The starting design is a 94-residue helical minibinder against a bacterial antibiotic biosynthesis monooxygenase.

Target sequence: MNVYHIWCELKEGARDSEFADAVHAYLGGLKAEGAITGYRLTRRKLGLGHPSLPEWHITIDFEDMAQMDRAFAQVSTRADPVEGLHHAVNSRVGHVFFALYRDFPDPGRVYGEERF

Starting binder: SLRREAREAADKLAGELLPFYQEDEVEWLRRRVLVKIEEDPETQLRLILELRAAAQELSRVRADGSSSPEERREAIRVVKEAASALFQAAASFI

Predicted complex (target, then binder):
């Protein structure tokens, strides 16, 4: 599994429940049509987390890089209804950064290979 | 043009990363970088050239039988930092 991570803070004045609704509408829709394999929205609990980590954490699951490429291409077209749902999420996000992770070992990994 | 220079550099970068990354990862990154070149060719070219220099140095260090473990670790660290910078610049809120 490939996992796209989004760490973000909300813009000043953005409401937590509205952001959550927007995320579930957007990513839930992408999951329902098979554009992504899964997603999860989490929020820091008890204030427990490294200070450099934003309060909100989204994970998006892709079976392979081809699925990920198609999903990025779909969002890039800016076609409705995807564009409207994407904007509802993105417009509420302030500080954000991304990471790409994979299940390890990944398929086809050769023992002792010096690849990242 | 700056965009053409950046595209040429991105294609060369892809070949230089293949010893260190899987083919599908390299191809995905190349496609993402090509998209971002149209938006900000100056930033993309700079990050591409930094990663190319890092990748070329790591290749040299791996081929050099006299390289130290410390030299190898540093070359790897520099590649990972430059790759992360390029990925962050090419990434988007999906």

Binder F20, Y21, L58, I76, V79 and K80 gather around F116, the target's last residue. On binder helix 2, W28 lies against target M65, M68, D69 and F72, and on helix 4, F87 rests on target strand residues Y4, F98, A99 and L100. In the binder's tail, F93 meets target I6, V89 and F98, while I94 meets target Y4, F62, A71 and F72. All structures and changes in binding here come from prediction, not experiment.

## Mutant 1

Q22S/R32Q/V79F leaves predicted affinity about level. Serine 22 gives up a hydrogen bond to target D106, while glutamine 32 still leans on target F72 and phenylalanine 79 on target F116. The starting sequence remains the working design.

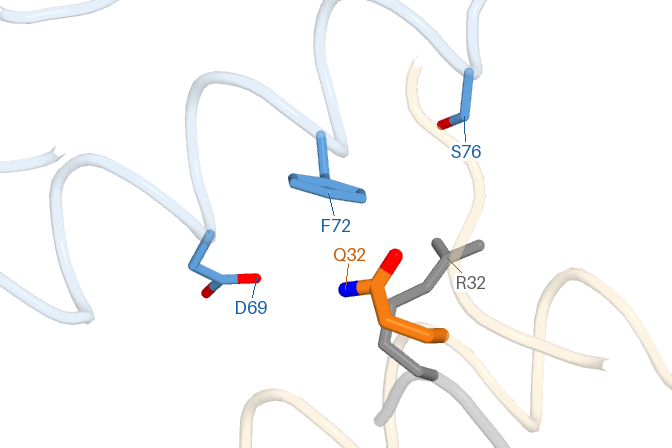
R32Q beside target D69, F72 and S76, with the old side chain gray, the new one orange and target residues blue. Dashes in these pictures mark polar contacts in a single prediction; some don't hold up in repeat predictions, and the text doesn't count them.

## Mutant 2

R3E/I94F comes out roughly even in the prediction and is not kept. Binder position 3 has no stable contact either way. The larger ring at 94 moves to target I6, Y26, I58, V89 and V93, with backbone hydrogen bonds to target H86 and N90, apparently trading one hydrophobic site for a comparable one.

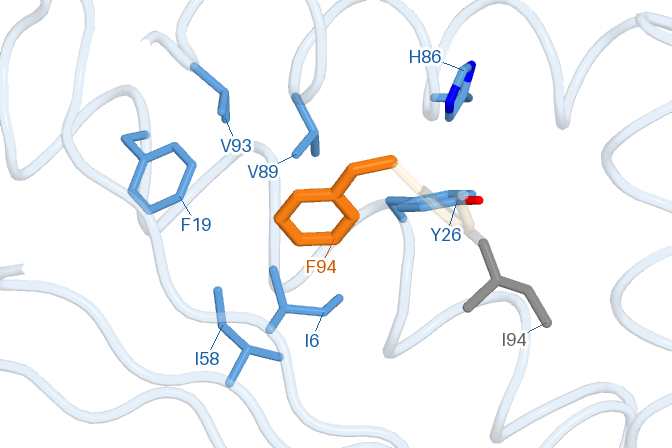
I94F near target I6, Y26, I58, V89 and V93, with the old binder overlaid on the new pose.

## Mutant 3

With R62N/K80W/I94W, expected affinity is essentially unchanged. Asparagine 62 in helix 3 loses the salt bridge and hydrogen bond to target E114. Tryptophan 80 stays against target F116, and tryptophan 94 spreads over a hydrophobic patch including target I6, Y26 and V89. Gains may offset losses here, and the working design stands.

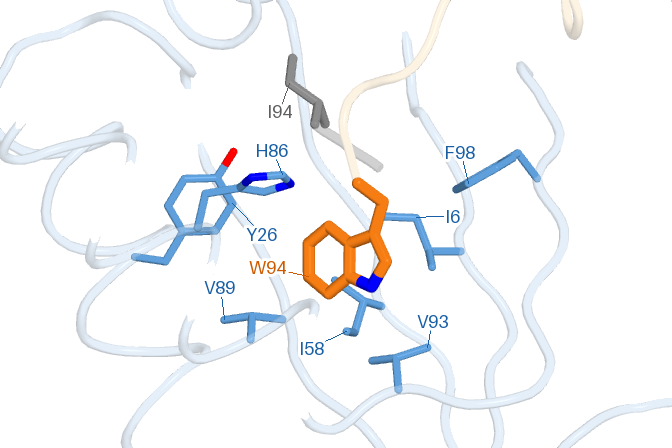
I94W among target I6, Y26, I58, V89, V93 and F98.

## Mutant 4

R62K/K80S/F87R is expected to reduce affinity and is dropped. Lysine 62 preserves both links to target E114, but serine 80 only grazes target F116, and arginine 87 has no lasting hold on the strands that phenylalanine covered. A charge poorly suited to that hydrophobic surface is a likely cause, though it is not tested alone.

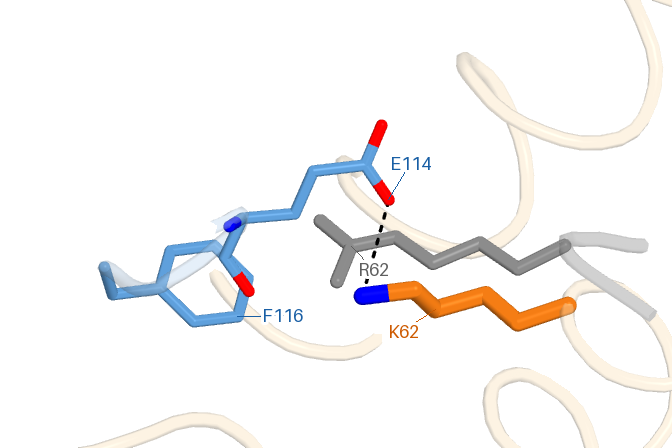
R62K next to target E114 and F116.

## Mutant 5

D24E/E25S comes out ahead in the prediction and becomes the working design. In helix 2, glutamate 24 keeps the contact with target M65. Serine 25 gives up a salt bridge to target R102 but also removes a negative charge near target D106, which may relieve repulsion.

The tail also sits differently in this model. Binder F93 now fills a pocket of target Y4, Y26, L27, L30, I60, F62, A71, F72 and V75, with backbone hydrogen bonds to both tyrosines, while binder I94 lies on target I6 and V89. Neither mutation can be credited separately.

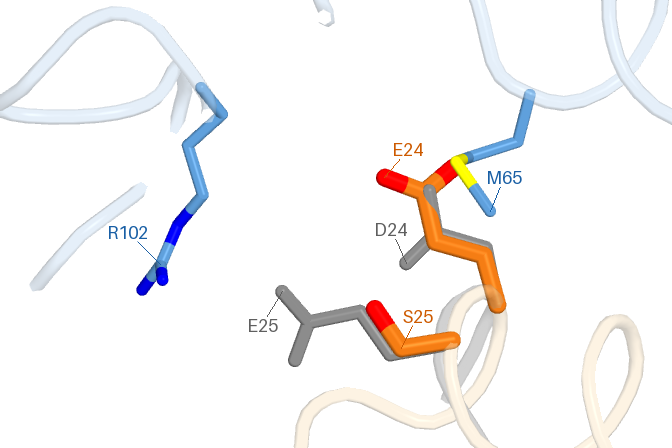
D24E and E25S with target M65 and R102.

## Mutant 6

The prediction puts F20I/R32N/F93I behind the new working design. Isoleucine 20 keeps its packing and backbone hydrogen bond with target F116. Asparagine 32 replaces a salt bridge to target D69 with a hydrogen bond and leaves target F72. Isoleucine 93 packs against only target Y4 and F72, so an underfilled pocket plausibly contributes. The mutations are discarded.

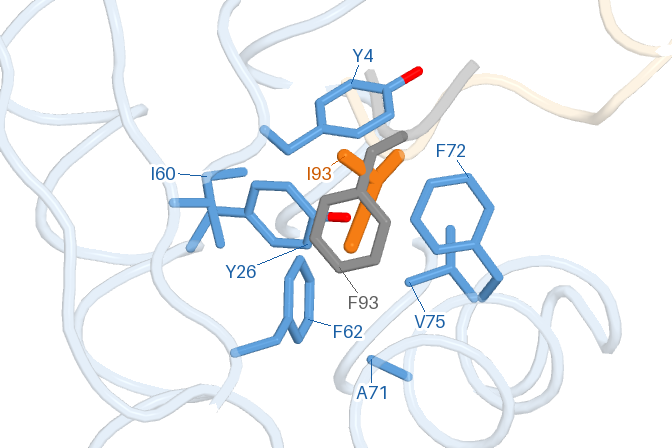
F93I amid target Y4, Y26, I60, F62 and F72.

## Mutant 7

F87D/F93Q is expected to reduce affinity sharply and is not retained. Aromatic rings that covered the target's strands and filled its pocket give way to a charged and a polar side chain, both costly to bury. The binder cannot be placed reliably, so this explanation rests on chemistry and the old contacts.

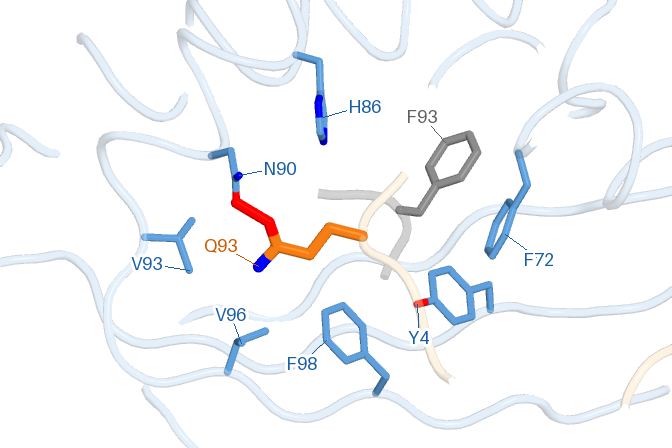
F93Q with target Y4, F72, H86, N90 and F98.

## Mutant 8

W28N/R31K/F93S falls far behind in the prediction and is set aside. Asparagine 28 touches target M65 and hydrogen-bonds to target D69, but lacks tryptophan's reach to target M68 and F72. Lysine 31 loses the salt bridge to target D69, and serine 93 no longer engages the pocket. Binder F87 also loses most of its packing, suggesting that the damage spreads beyond the mutated sites.

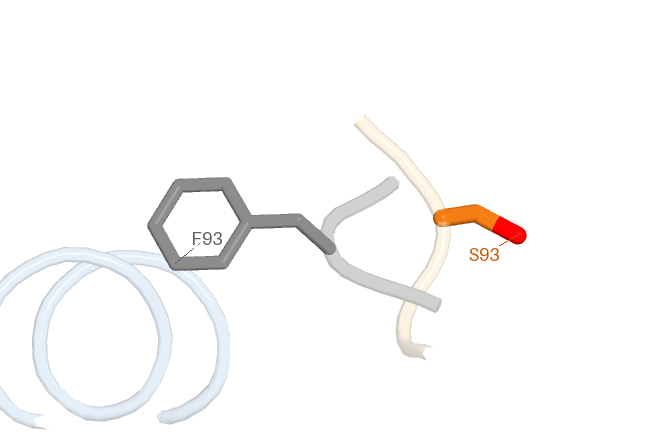
F93S with the old binder overlaid on the new pose and no target residue near enough to draw.

## Mutant 9

Lower affinity is expected for S25N/A91R, so the working design stays. Binder position 25 only brushes target M65, before and after. Arginine 91 loses alanine's backbone hydrogen bond to target Y4, perhaps because a long side chain fits poorly at the start of the tail. Binder Q22 also loses its bond to target D106.

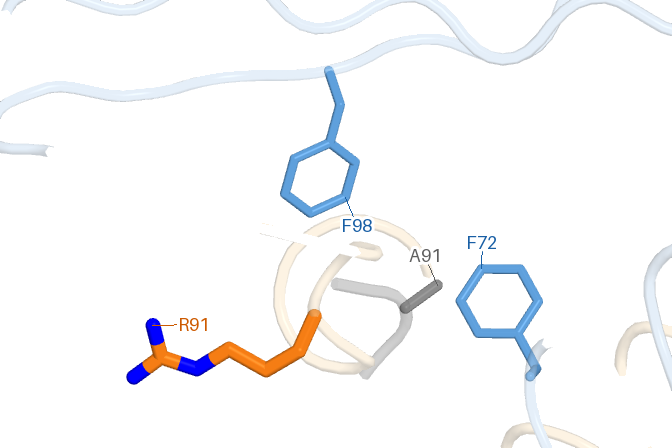
A91R near target F72 and F98.

## Mutant 10

F93L/I94K comes out far behind in the prediction and is dropped. Leucine offers the pocket less surface than phenylalanine, and lysine brings a charge to a position that lay on hydrophobic target I6 and V89. Either could matter, but the modelled placement is too uncertain to give new contacts.

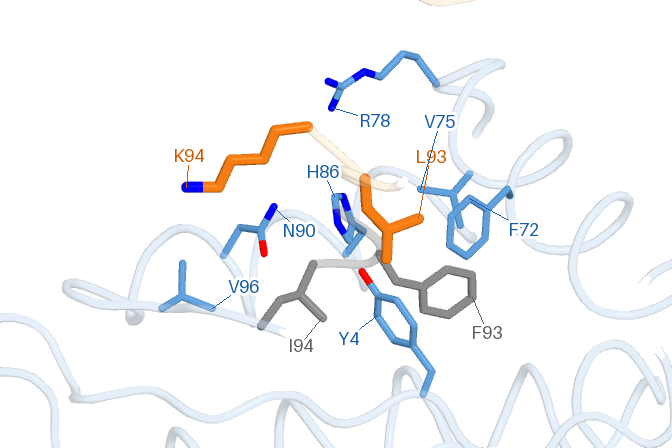
F93L and I94K with target Y4, F72, V75, H86 and N90.

## Mutant 11

F20Q/V79M is expected to reduce affinity and is not carried forward. Glutamine 20 keeps the backbone hydrogen bond to target F116 but loses the packing against its ring. Methionine 79 gains contact with that ring, while binder L58 loses it and binder R62 loses its hydrogen bond to target E114. A hydrophobic side chain at 20 seems to help hold this cluster together.

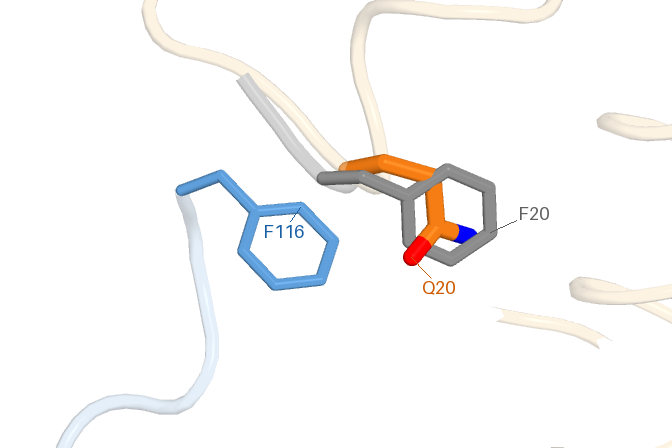
F20Q beside target F116.

## Mutant 12

L51V/V79L/S92R is expected to enhance affinity, and all three mutations enter the working design. Position 51 in helix 3 has no stable target contact, leucine 79 skims target F116 as valine did, and arginine 92 lies on target F98 as serine did. These contacts do not explain the gain.

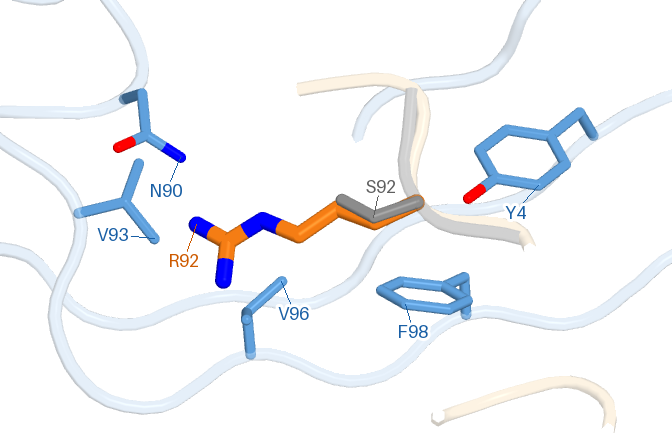
S92R with target Y4, N90, V93, V96 and F98.

## Mutant 13

For R92F/F93T, the prediction is a large loss of affinity, and the pair is rejected. Phenylalanine 92 reaches target F72 and S76, but threonine 93 leaves the pocket. The whole binder shifts, and its W28 and R32 come off target F72. An aromatic ring one position earlier does not appear to substitute for the one at 93.

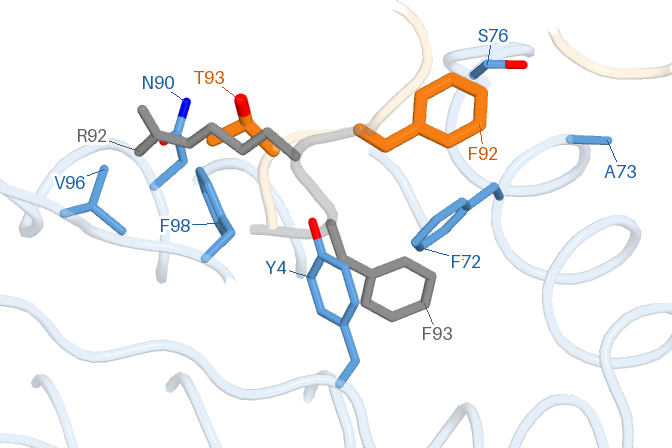
R92F and F93T near target Y4, F72, S76 and F98.

## Mutant 14

A83N/R92S moves ahead in the prediction and is adopted as the working design. Position 83 in helix 4 has no persistent target contact before or after, and 92 returns to serine, still on target F98. Binder K80 comes off target F116. The contacts offer no clear reason for the gain, and since both directions of the swap at 92 accompany gains, neither residue is clearly preferred.

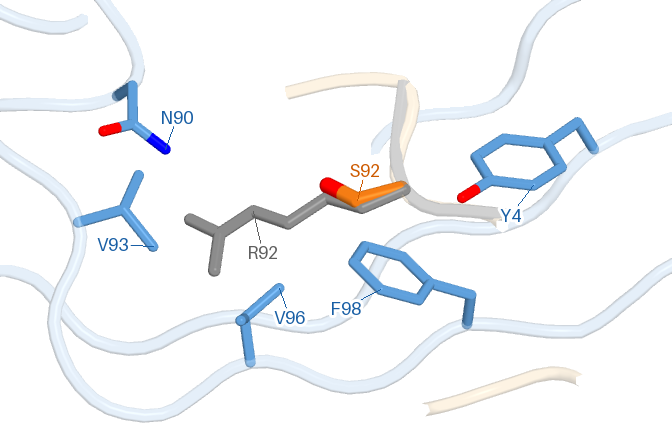
R92S with target Y4, N90, V93, V96 and F98.

## Mutant 15

Q22L/R72E trails the working design in the prediction and is left out. Leucine 22 exchanges the hydrogen bond to target D106 for packing on target R115, while binder position 72 stays out of contact. The lost bond may matter, but mutant 1 loses it without a net penalty, so the cause is uncertain.

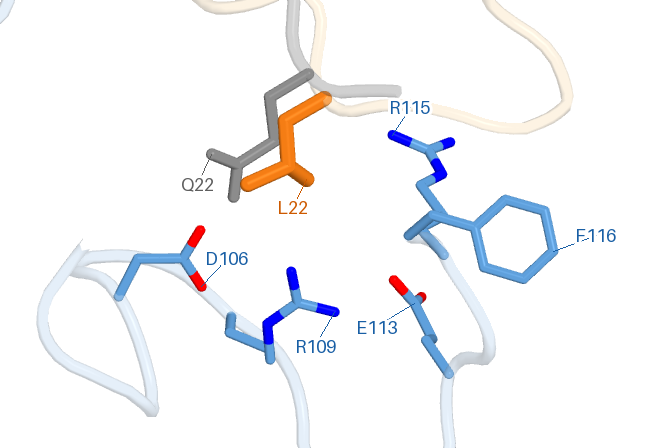
Q22L near target D106, R109 and R115.

## Mutant 16

R32I/F87H/A91S is expected to reduce affinity and is not kept. Isoleucine 32 stays on target F72 but cannot form the salt bridge to target D69. Histidine 87 retains target Y4 and F98 but loses target A99 and L100. Both it and serine 91 hydrogen-bond to target Y4, while binder F93 loses its hold on that tyrosine. The new polar contacts apparently fail to repay the losses.

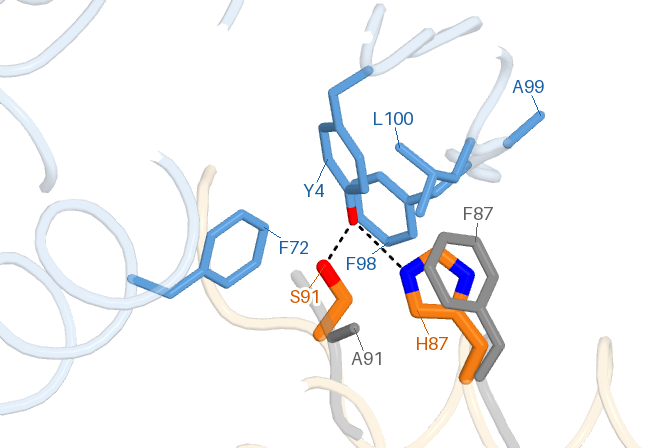
F87H and A91S with target Y4, F72, F98, A99 and L100.

## The final design

The best design is mutant 14, which carries D24E/E25S/L51V/V79L/A83N relative to the start. It comes out far ahead of the starting design in the prediction, with a confidently modelled interface.

Final binder: SLRREAREAADKLAGELLPFYQEESVEWLRRRVLVKIEEDPETQLRLILEVRAAAQELSRVRADGSSSPEERREAIRVLKEANSALFQAAASFI

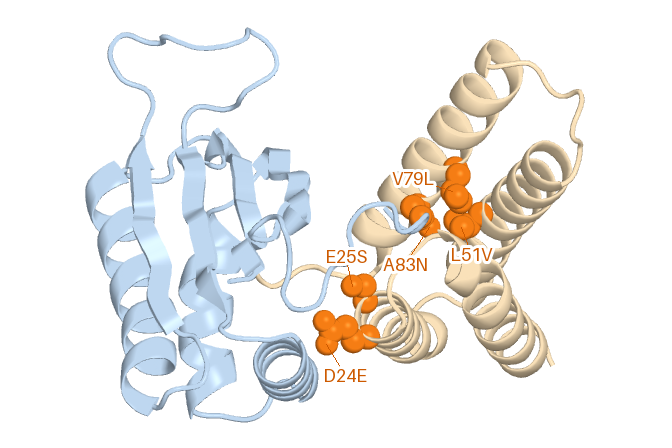
The final complex, with the target pale blue, the binder pale orange and side chains that differ from the start as orange spheres.

## What the target wants

The predictions favor large hydrophobic groups at the binder's anchors: F93 in the pocket around target Y4, Y26 and F72, F87 on the target's strands, W28 on the target helix bearing M65 and D69, and F20 against target F116. Every mutant that replaces one of these falls behind, although each carries other mutations too.

Around them, the favored designs keep binder R31 and R32 paired with target D69, a small residue at 91 and a hydrophobic one at 94, where aromatic rings are tolerated in the starting design. Glutamate at 24 with a small, neutral side chain at 25 is also favored, possibly because it keeps negative charge away from target D106. The changes to avoid are smaller, polar or charged side chains at the anchors, above all at 93, which is altered in every large predicted loss.